# A minibinder against a pterin pyrophosphokinase

The surface covered by this 81-residue minibinder takes in a loop near the target's N-terminus, the helix that follows, neighbouring strands and loops, and the C-terminal tail. The target is 2-amino-4-hydroxy-6-hydroxymethyldihydropteridine pyrophosphokinase from a Rhodospirillaceae bacterium.

Target sequence: MIYVGIGSNLSSKGFSTPYQTVLSAIEHFPKFGLKVRKQSDLYESEPVPISSQPWFVNGVVEISSTKGASDILKTLHSIEDLFGRKRSALNAARTLDLDLLDYKGMIINDNPNLILPHPRINKRAFVILPLQNICPDWQSPLTKQKVSDLVTLLPEDQKIRKIDYW

Starting binder: MLTREEYVERELRRVARRLARKYGLSRMALKRRGDYFALYFESRRGRRYLFGFKADIPPEDLREGMRYVDAFLALFARRRQ

This is the structural model for those sequences.
């Protein structure tokens, strides 16, 4: 199974379309040879009181593809560039982040441009919660920790909630 | 006397109501999320739209953002044909 993290945040101008950006990016996946198998619920993160960082909308997608891990990463970068290259009123700032989280349980740590599983997956509520949502039995290929255990270990200072008012 | 954030909230609510009517959206909501406002719309087909605005966004950037929302809804919040 291949898992991709998806996120979008506010632009530098202080406004954005994070939910629609995430949904639109997922709709582009098939055109790039990435078949969407499952899509998580979306989650929003609030800035902590001390930080002025913009809030995010995040999700996780399970995909299938014939591409190798490096080609998946290049494909994800191409999709990000598509959302950043259209400098219009609708794309005033880069608002899309795509992360390769896990590629078929592989461990890669000798390539600075491709580290698997994603090196910060265990510490990010905005990855761990959506990942648990679509794959409750997920286990880190590196640490063998279950996603359910990772949820209990998340830092308490991250405010996150499932988007459920729709 | 309104603070910057109170002004932003008032203007976002006013524009949100107008745009929901203009595009025939079935639902709108504005919620404070820490240092930003989350602006939600839902179409009659159940499509959902989410926009974020920093709560202290400067007035000129607020106006640009509200025009952006209008343009976005005109393109993507298709009314029933």
């Amino acid at each position: 199974m291949i898992y991709v993290g998806i996120g979008s945040n506010l632009s530098s101008k202080g406004f954005s379309t994070p939910y629609q950006t995430v949904l639109s990016a997922i709709e582009h996946f098939p055109k790039f040879g990435l078949k969407v198998r499952k899509q998580s619920d979306l989650y929003e993160s609030e800035p902590v009181p001390i930080s002025s960082q913009p809030w995010f909308v995040n999700g996780v997608v399970e995909i299938s593809s014939t591409k190798g891990a490096s080609d998946i990463l290049k494909t994800l970068h191409s999709i990000e560039d598509l959302f950043g290259r259209k400098r219009s009123a609708l794309n005033a700032a880069r608002t899309l982040d795509l992360d390769l989280l896990d590629y078929k349980g592989m461990i890669i740590n000798d390539n600075p441009n491709l580290i698997l599983p994603h090196p910060r997956i265990n510490k990010r509520a905005f990855v761990i919660l959506p990942l648990q949502n679509i794959c409750p039995d997920w286990q880190s290929p590196l640490t063998k920790q279950k996603v359910s255990d990772l949820v209990t270990l998340l830092p308490e200072d991250q405010k996150i909630r499932k988007i459920d008012y729709w | 006397m309104l603070t910057r954030e109170e002004y932003v909230e008032r203007e976002l609510r006013r524009v949100a109501r107008r745009l929901a009517r203009k595009y025939g959206l079935s639902r709108m909501a504005l919620k404070r999320r820490g240092d930003y406002f989350a602006l939600y719309f839902e179409s009659r087909r159940g499509r959902r739209y989410l926009f974020g605005f920093k709560a202290d966004i400067p007035p000129e950037d607020l106006r640009e953002g509200m025009r952006y929302v209008d343009a976005f809804l005109a393109l993507f919040a298709r009314r029933r044909q």

All structures and binding effects here are computed, and none has been measured. Each variant makes two replacements in the current lead, the best design so far, and is compared with it. The starting design has no reliably modelled position on the target. Replaced residues are always the binder's, and the partners they touch are the target's.

## Tyr36 to Met and Leu50 to His

Tyr36, on the binder's second strand, and Leu50, on its third, have no dependable contacts. Replacing them is predicted to be harmless but brings no gain. The variant is still not reliably placed, and the starting design stays.

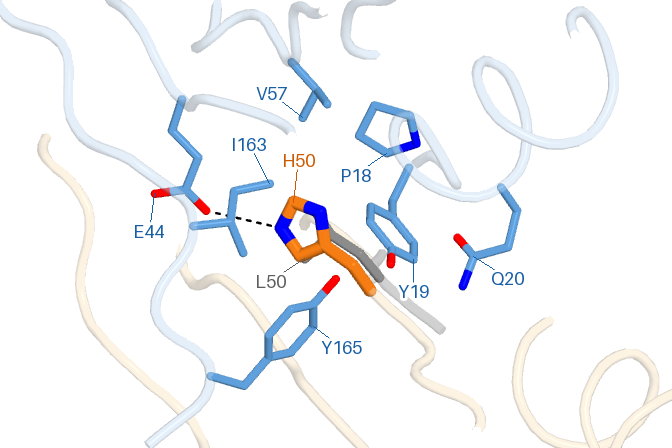
Leu50 to His, with the old side chain gray, the new one orange, and target residues including Tyr19 and Glu44 blue. These views use one predicted model apiece and draw its polar contacts as dashes; the description keeps to bonds found in a majority of the models.

## Tyr36 to Trp and Leu50 to Gln

The same two residues, still without defined partners, receive different side chains. The modelled interaction gets much stronger, and this variant becomes the current lead. Trp36 lies against the target's Leu10, Gly14, Phe15, Ser16 and Trp55. Gln50 touches Tyr19 and Trp55 and hydrogen-bonds to Glu44 and the Tyr19 backbone, while its own backbone bonds to Gln20. A broad ring and a polar amide plausibly anchor the binder, though their contributions cannot be separated.

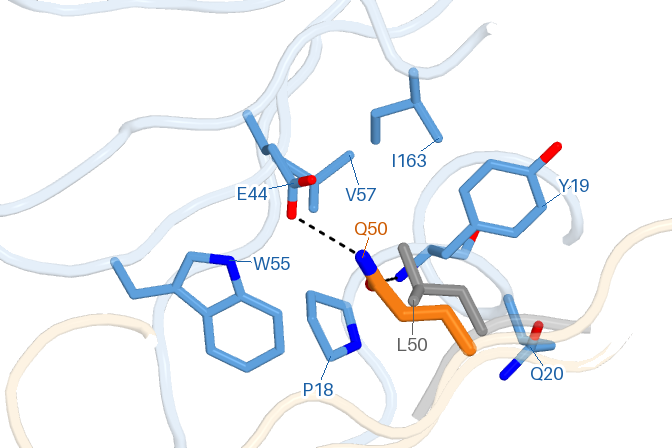
Leu50 to Gln among the target's Tyr19, Gln20, Glu44 and Trp55.

## Met28 to Ala and Phe53 to Tyr

Met28, on the first strand, has no consistent partner, while Phe53, on the third, rests against the target's Phe15. The pair is predicted to be very harmful and is dropped. The binder loses its defined position, perhaps because the added hydroxyl suits a hydrophobic contact poorly or because alanine undermines the fold.

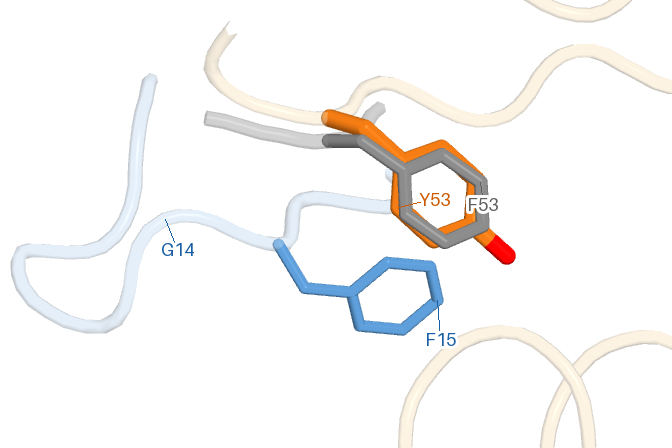
Phe53 to Tyr beside the target's Gly14 and Phe15.

## Gly52 to Gln and Tyr68 to Glu

Gly52, on the third strand, pairs backbone to backbone with the target's Ser16, and Tyr68, on the second helix, touches Phe15 and Leu90. The modelled interaction gets stronger, so both replacements are carried forward. Gln52 keeps the pairing and adds a hydrogen bond to the Trp55 backbone, a possible source of the gain. Glu68 retains only Phe15. The binder's Trp36 trades Leu10 and Trp55 for Ser11, Gln53 and a bond to the Ser52 backbone, and its Ala38 leaves Trp55.

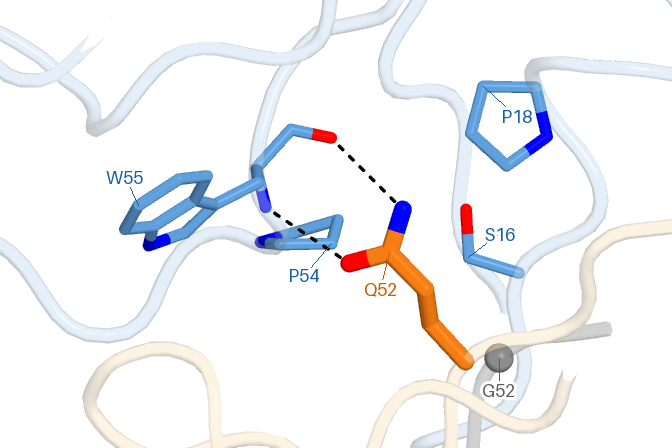
Gly52 to Gln near the target's Ser16, Pro18 and Trp55.

## Ala29 to Glu and Tyr49 to Arg

Ala29, on the first strand, grazes the target's Trp166, and Tyr49, on the third, brushes Tyr19 and Gln20. Predicted binding gets much weaker, and the lead stands. The variant cannot be placed reliably, which such faint original contacts do not explain.

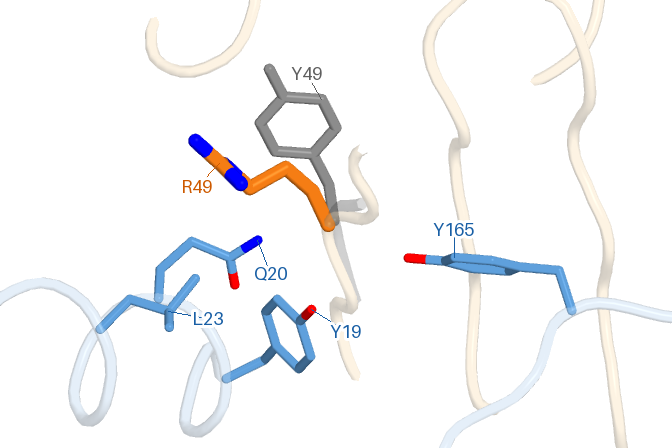
Tyr49 to Arg, overlaid on the earlier design's pose, near the target's Tyr19, Gln20 and Leu23.

## Gln50 to Trp and Phe53 to Ile

Gln50 touches the target's Tyr19 and hydrogen-bonds to Glu44, while Phe53 meets Phe15. These replacements are predicted to be very harmful and are discarded. Trp50 reaches Pro18, Tyr19, Val57 and Ile163 but lacks the Glu44 bond. Ile53 still meets Phe15, although the binder's Glu68 loses it and its Asp61 leaves Lys13. Extra hydrophobic contact apparently cannot make up for the lost amide, the lost phenyl ring, or both.

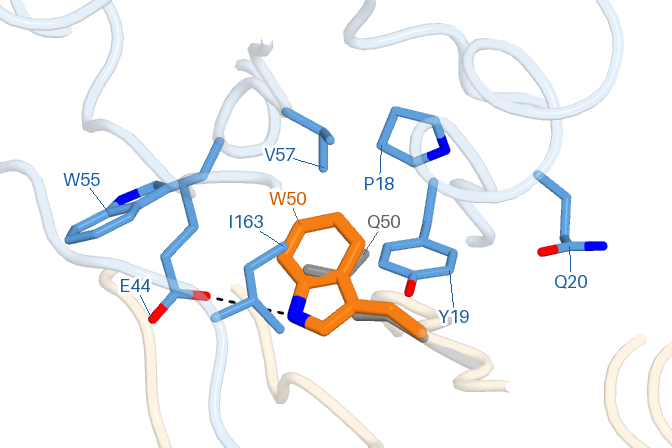
Gln50 to Trp among the target's Pro18, Tyr19, Glu44 and Ile163.

## Tyr40 to Leu and Gly65 to Ser

Tyr40, on the second strand, bonds to the target's Glu44 and touches Ile163, while Gly65, on the second helix, just reaches Phe15. The change is predicted to be very helpful and gives a new lead. Leu40 nestles against Ile163, Tyr165 and Trp166, and Ser65 contacts Phe15 more fully. The binder's Ala29, Lys31 and Ala38 all gain Tyr165, while its Asp61 and Glu64 lose Lys13. The smaller leucine may let the target's aromatic tail settle onto the binder's sheet, though Ser65 could also contribute.

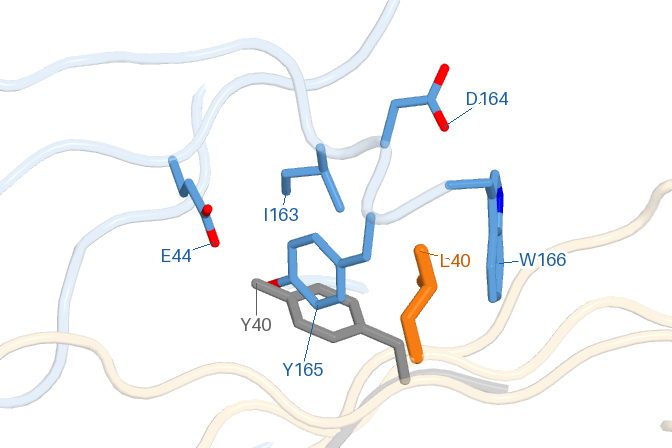
Tyr40 to Leu beside the target's Glu44, Ile163, Tyr165 and Trp166.

## Arg27 to Thr and Ile57 to Gln

Arg27, on the first strand, lies against the target's Trp166, and Ile57, in a loop, touches Gly14. The modelled interaction gets much weaker, so neither replacement is kept. Gln57 holds Gly14 and adds a bond to its backbone, but Thr27 scarcely reaches Trp166. Threonine may be too short to cover that ring.

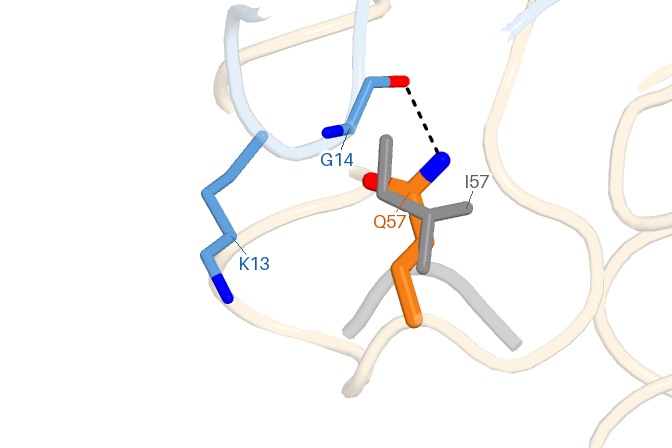
Ile57 to Gln next to the target's Lys13 and Gly14.

## Arg33 to Asn and Leu40 to Lys

Arg33, on the first strand, forms a salt bridge with the target's Glu44, touches Trp55 and sits near the like-charged Arg161. Leu40 contacts Ile163, Tyr165 and Trp166. The prediction is that this pair is very harmful, and the lead is unchanged. Asn33 keeps Trp55 and hydrogen-bonds to Glu44 and Arg161. Lys40 retains only Trp166, and the binder's Ala29, Lys31 and Ala38 lose Tyr165. A charge probably suits this hydrophobic patch badly, and the missing salt bridge may add to the cost.

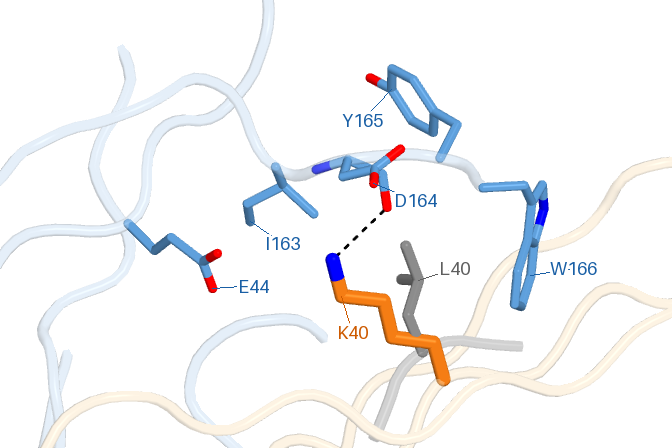
Leu40 to Lys by the target's Ile163, Tyr165 and Trp166.

## Met28 to Tyr and Leu40 to Trp

Met28 now skims the target's Trp166, while Leu40 sits against Ile163, Tyr165 and Trp166. With both made aromatic, the modelled interaction gets weaker, and the variant is set aside. Tyr28 stays marginal. Trp40 keeps leucine's partners and adds Tyr19, and the binder's Lys31 gains Asp164 and Trp166. However, its Ala29, Lys31 and Ala38 lose Tyr165, suggesting that a large ring, like the earlier tyrosine, keeps that residue off the sheet.

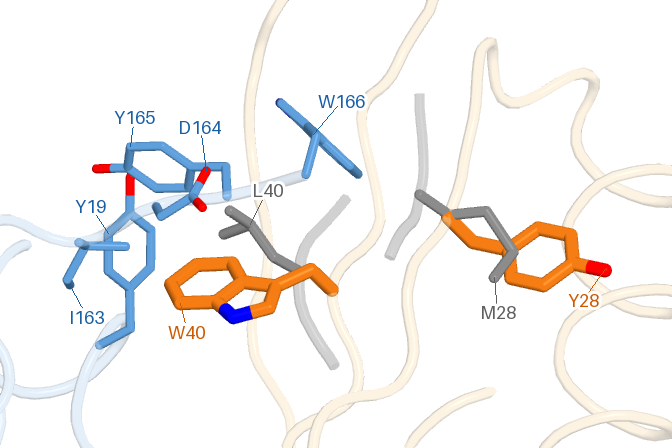
Leu40 to Trp and Met28 to Tyr with the target's Tyr19, Tyr165 and Trp166.

## Met28 to Phe and Lys54 to Pro

Met28 lightly touches the target's Trp166, and Lys54, on the third strand, pairs with the Gly14 backbone. This combination is predicted to be very harmful and is not adopted. Phe28 remains peripheral, and Pro54 only grazes Lys13 and Gly14. Proline lacks an amide hydrogen and distorts strands, so the lost pairing is a likely cause. New bonds from the binder's Gln50 to Thr17 and its Ser65 to Gly14 apparently do not compensate.

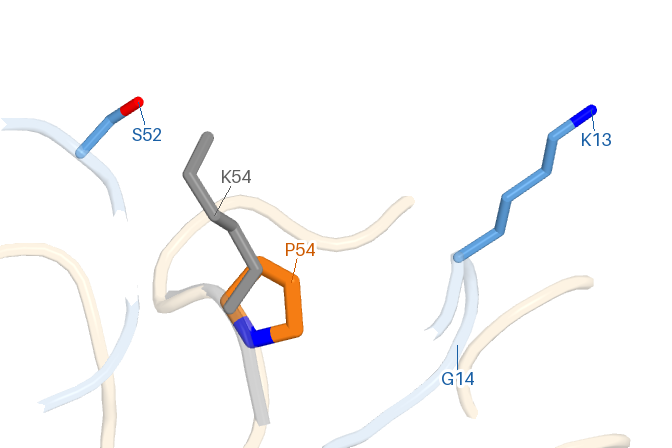
Lys54 to Pro near the target's Lys13, Gly14 and Ser52.

## Arg48 to Asn and Phe53 to Ser

Arg48, on the third strand, touches the target's Tyr19 and Trp166, bonds to the Ile163 backbone and forms a salt bridge with Asp164. Phe53 meets Phe15. A much weaker modelled interaction follows, leaving the lead in place. The variant has no dependable position, plausibly because short polar side chains supply neither arginine's reach and charge nor phenylalanine's hydrophobic face.

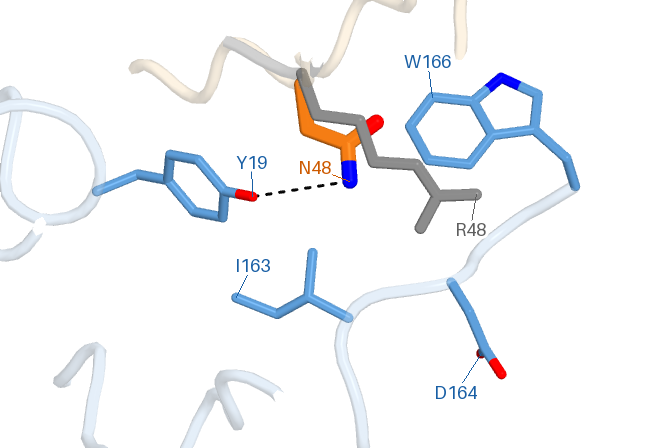
Arg48 to Asn among the target's Tyr19, Ile163, Asp164 and Trp166.

## Trp36 to Met and Ala38 to Lys

Trp36 bridges two target loops, touching Ser11, Gly14 through Ser16, and Ser52 through Pro54. Ala38, on the same strand, meets Tyr165. The replacements are predicted to be very harmful and are dropped. No reliable placement remains, as in the earlier Met36 variant. Methionine may fill the space between the loops poorly, and lysine may crowd Tyr165.

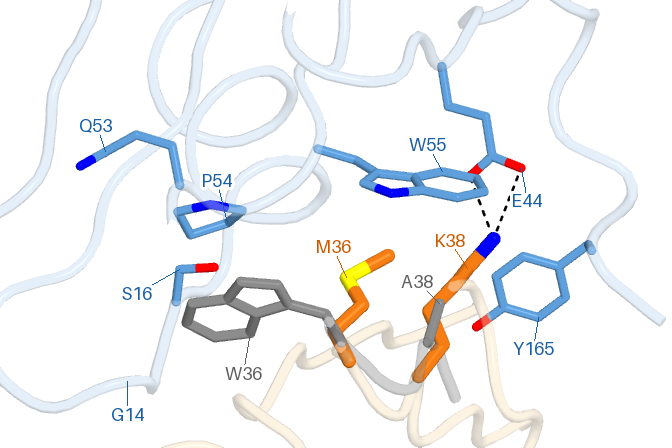
Trp36 to Met and Ala38 to Lys with the target's Gly14, Ser16, Pro54 and Tyr165.

## Gln50 to Asn and Phe51 to Leu

Gln50 now hydrogen-bonds to the target's Glu44 and Tyr165, and its neighbour Phe51 touches Phe15, Thr17 and Gln20. Shortening both makes the modelled interaction much weaker, and the lead stays. Asn50 keeps contact with Tyr19 and Gln20 but loses both side-chain bonds, Leu51 retains only Thr17, and the binder's sheet loses Tyr165. Insufficient reach at either position could be responsible.

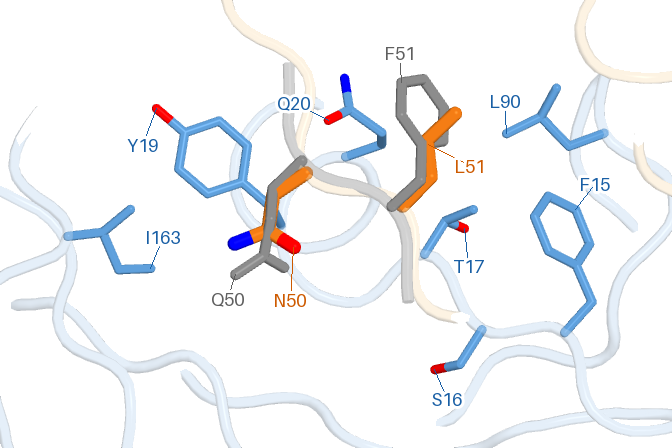
Gln50 to Asn and Phe51 to Leu by the target's Phe15, Thr17, Tyr19 and Gln20.

## Gln50 to Glu and Asp61 to Ser

Gln50 links the target's Glu44 and Tyr165, while Asp61, on the second helix, hardly reaches Lys13. This pair is predicted to be very harmful and is not kept. Ser61 is equally marginal. Glu50 still bonds to Tyr165 but puts a negative charge beside Glu44, and the binder's Arg48 loses its salt bridge to Asp164. Repulsion in place of a hydrogen bond is the likeliest explanation.

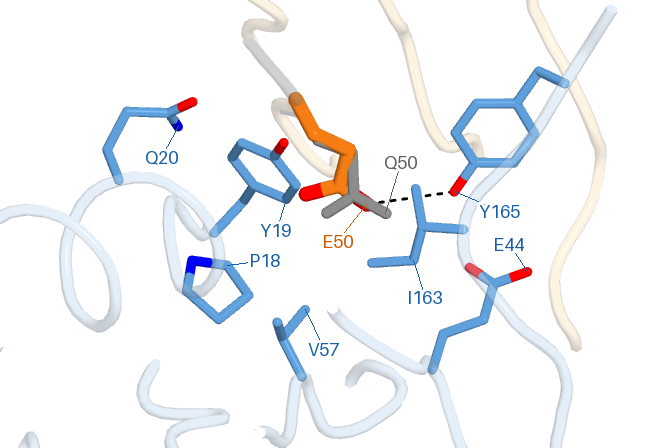
Gln50 to Glu near the target's Tyr19, Glu44 and Tyr165.

## Lys54 to Arg and Ile57 to Val

Both original residues touch the target's Gly14, with Lys54 also pairing to its backbone. The modelled interaction is essentially unchanged, and the current lead is retained. Arg54 preserves the pairing and adds a bond to the Ser52 backbone, while Val57 only brushes Lys13 and Gly14. The effects may both be small, or they may cancel.

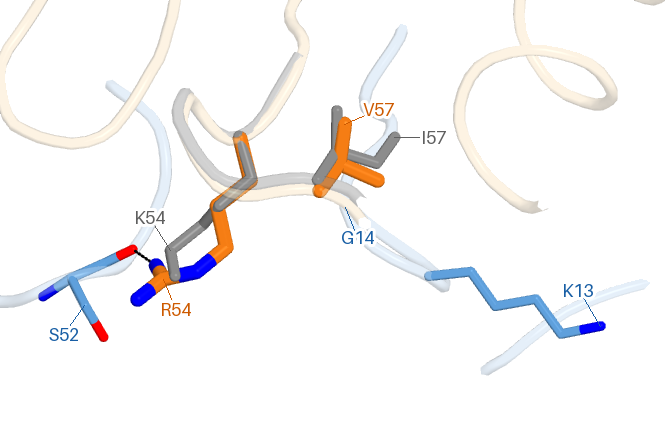
Lys54 to Arg and Ile57 to Val beside the target's Lys13, Gly14 and Ser52.

## Arg27 to Tyr and Ile57 to Val

Arg27 rests on the target's Trp166, and Ile57 on Gly14. Predicted binding becomes much weaker, so the variant is discarded. Tyr27 finds no consistent partner and Val57 is again peripheral. The binder's Ala38 loses Tyr165, and its Leu40 loses Ile163. Since Val57 is tolerated alongside Arg54, suspicion falls on the loss of Arg27, which may steady the target's tail.

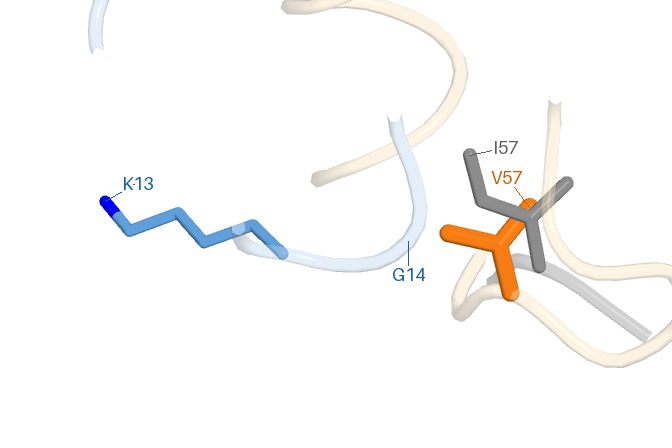
Ile57 to Val next to the target's Lys13 and Gly14.

## Arg33 to Glu and Asp35 to Met

Arg33 touches the target's Trp55 and forms a salt bridge with Glu44, close to Arg161. Asp35, in a loop, contacts Ser52. The replacements are predicted to be harmful and are left out. Glu33 gains a salt bridge with Arg161 and a bond to Tyr165 but faces the like-charged Glu44, while the binder's Lys31 comes near Arg161. Met35 touches Ser51 and Ser52. The new repulsions may outweigh the added contacts.

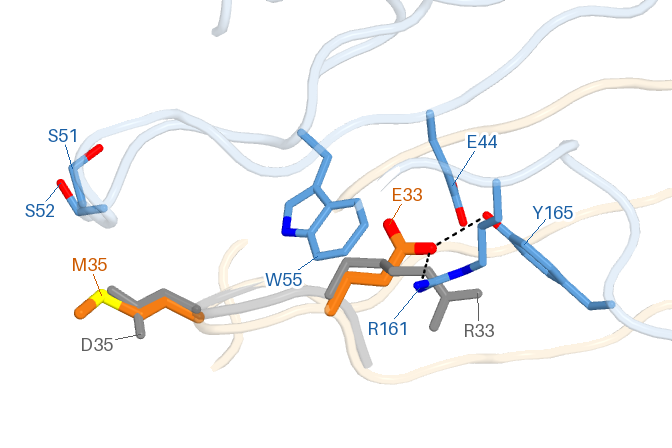
Arg33 to Glu and Asp35 to Met with the target's Glu44, Ser52, Trp55 and Arg161.

## The resulting design

The best design overall carries Trp36, Leu40, Gln50, Gln52, Ser65 and Glu68. Its modelled interaction is much stronger than the starting design's, and its interface is predicted with confidence.

Final binder: MLTREEYVERELRRVARRLARKYGLSRMALKRRGDWFALLFESRRGRRYQFQFKADIPPEDLRESMREVDAFLALFARRRQ

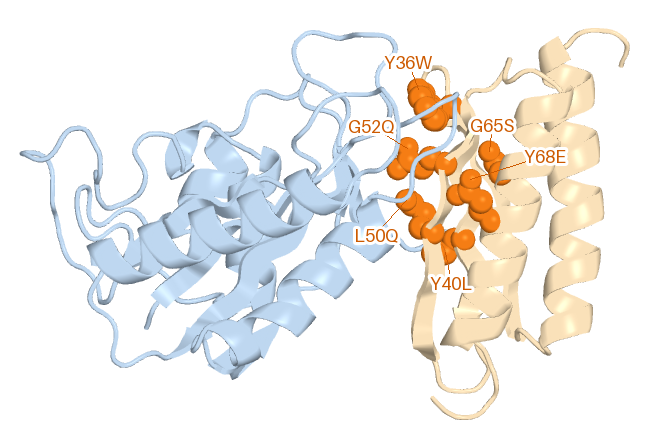
The whole final complex, with the target pale blue, the binder pale orange, and side chains that differ from the start as orange spheres.

## What the target wants from a binder

Because replacements come in pairs, preferences at single positions are inferences. The predictions favor a binder strand whose backbone at positions 52 and 54 pairs with the target's Ser16 and Gly14, with phenylalanines at 51 and 53 against the target's Phe15. They favor tryptophan at 36 between the target's loops, glutamine at 50 to reach its Glu44 and Tyr165, and glutamine at 52 to reach its Trp55 backbone.

Along the target's tail, they favor a medium-sized hydrophobic residue such as leucine at 40, small residues at 29 and 38, and arginines at 27 and 48. Arginine at 33 complements the target's Glu44. The predictions disfavor negative charges near Glu44, proline in the pairing strand, a charge or large ring at 40, and shorter side chains at 27, 48, 50, 51 and 53.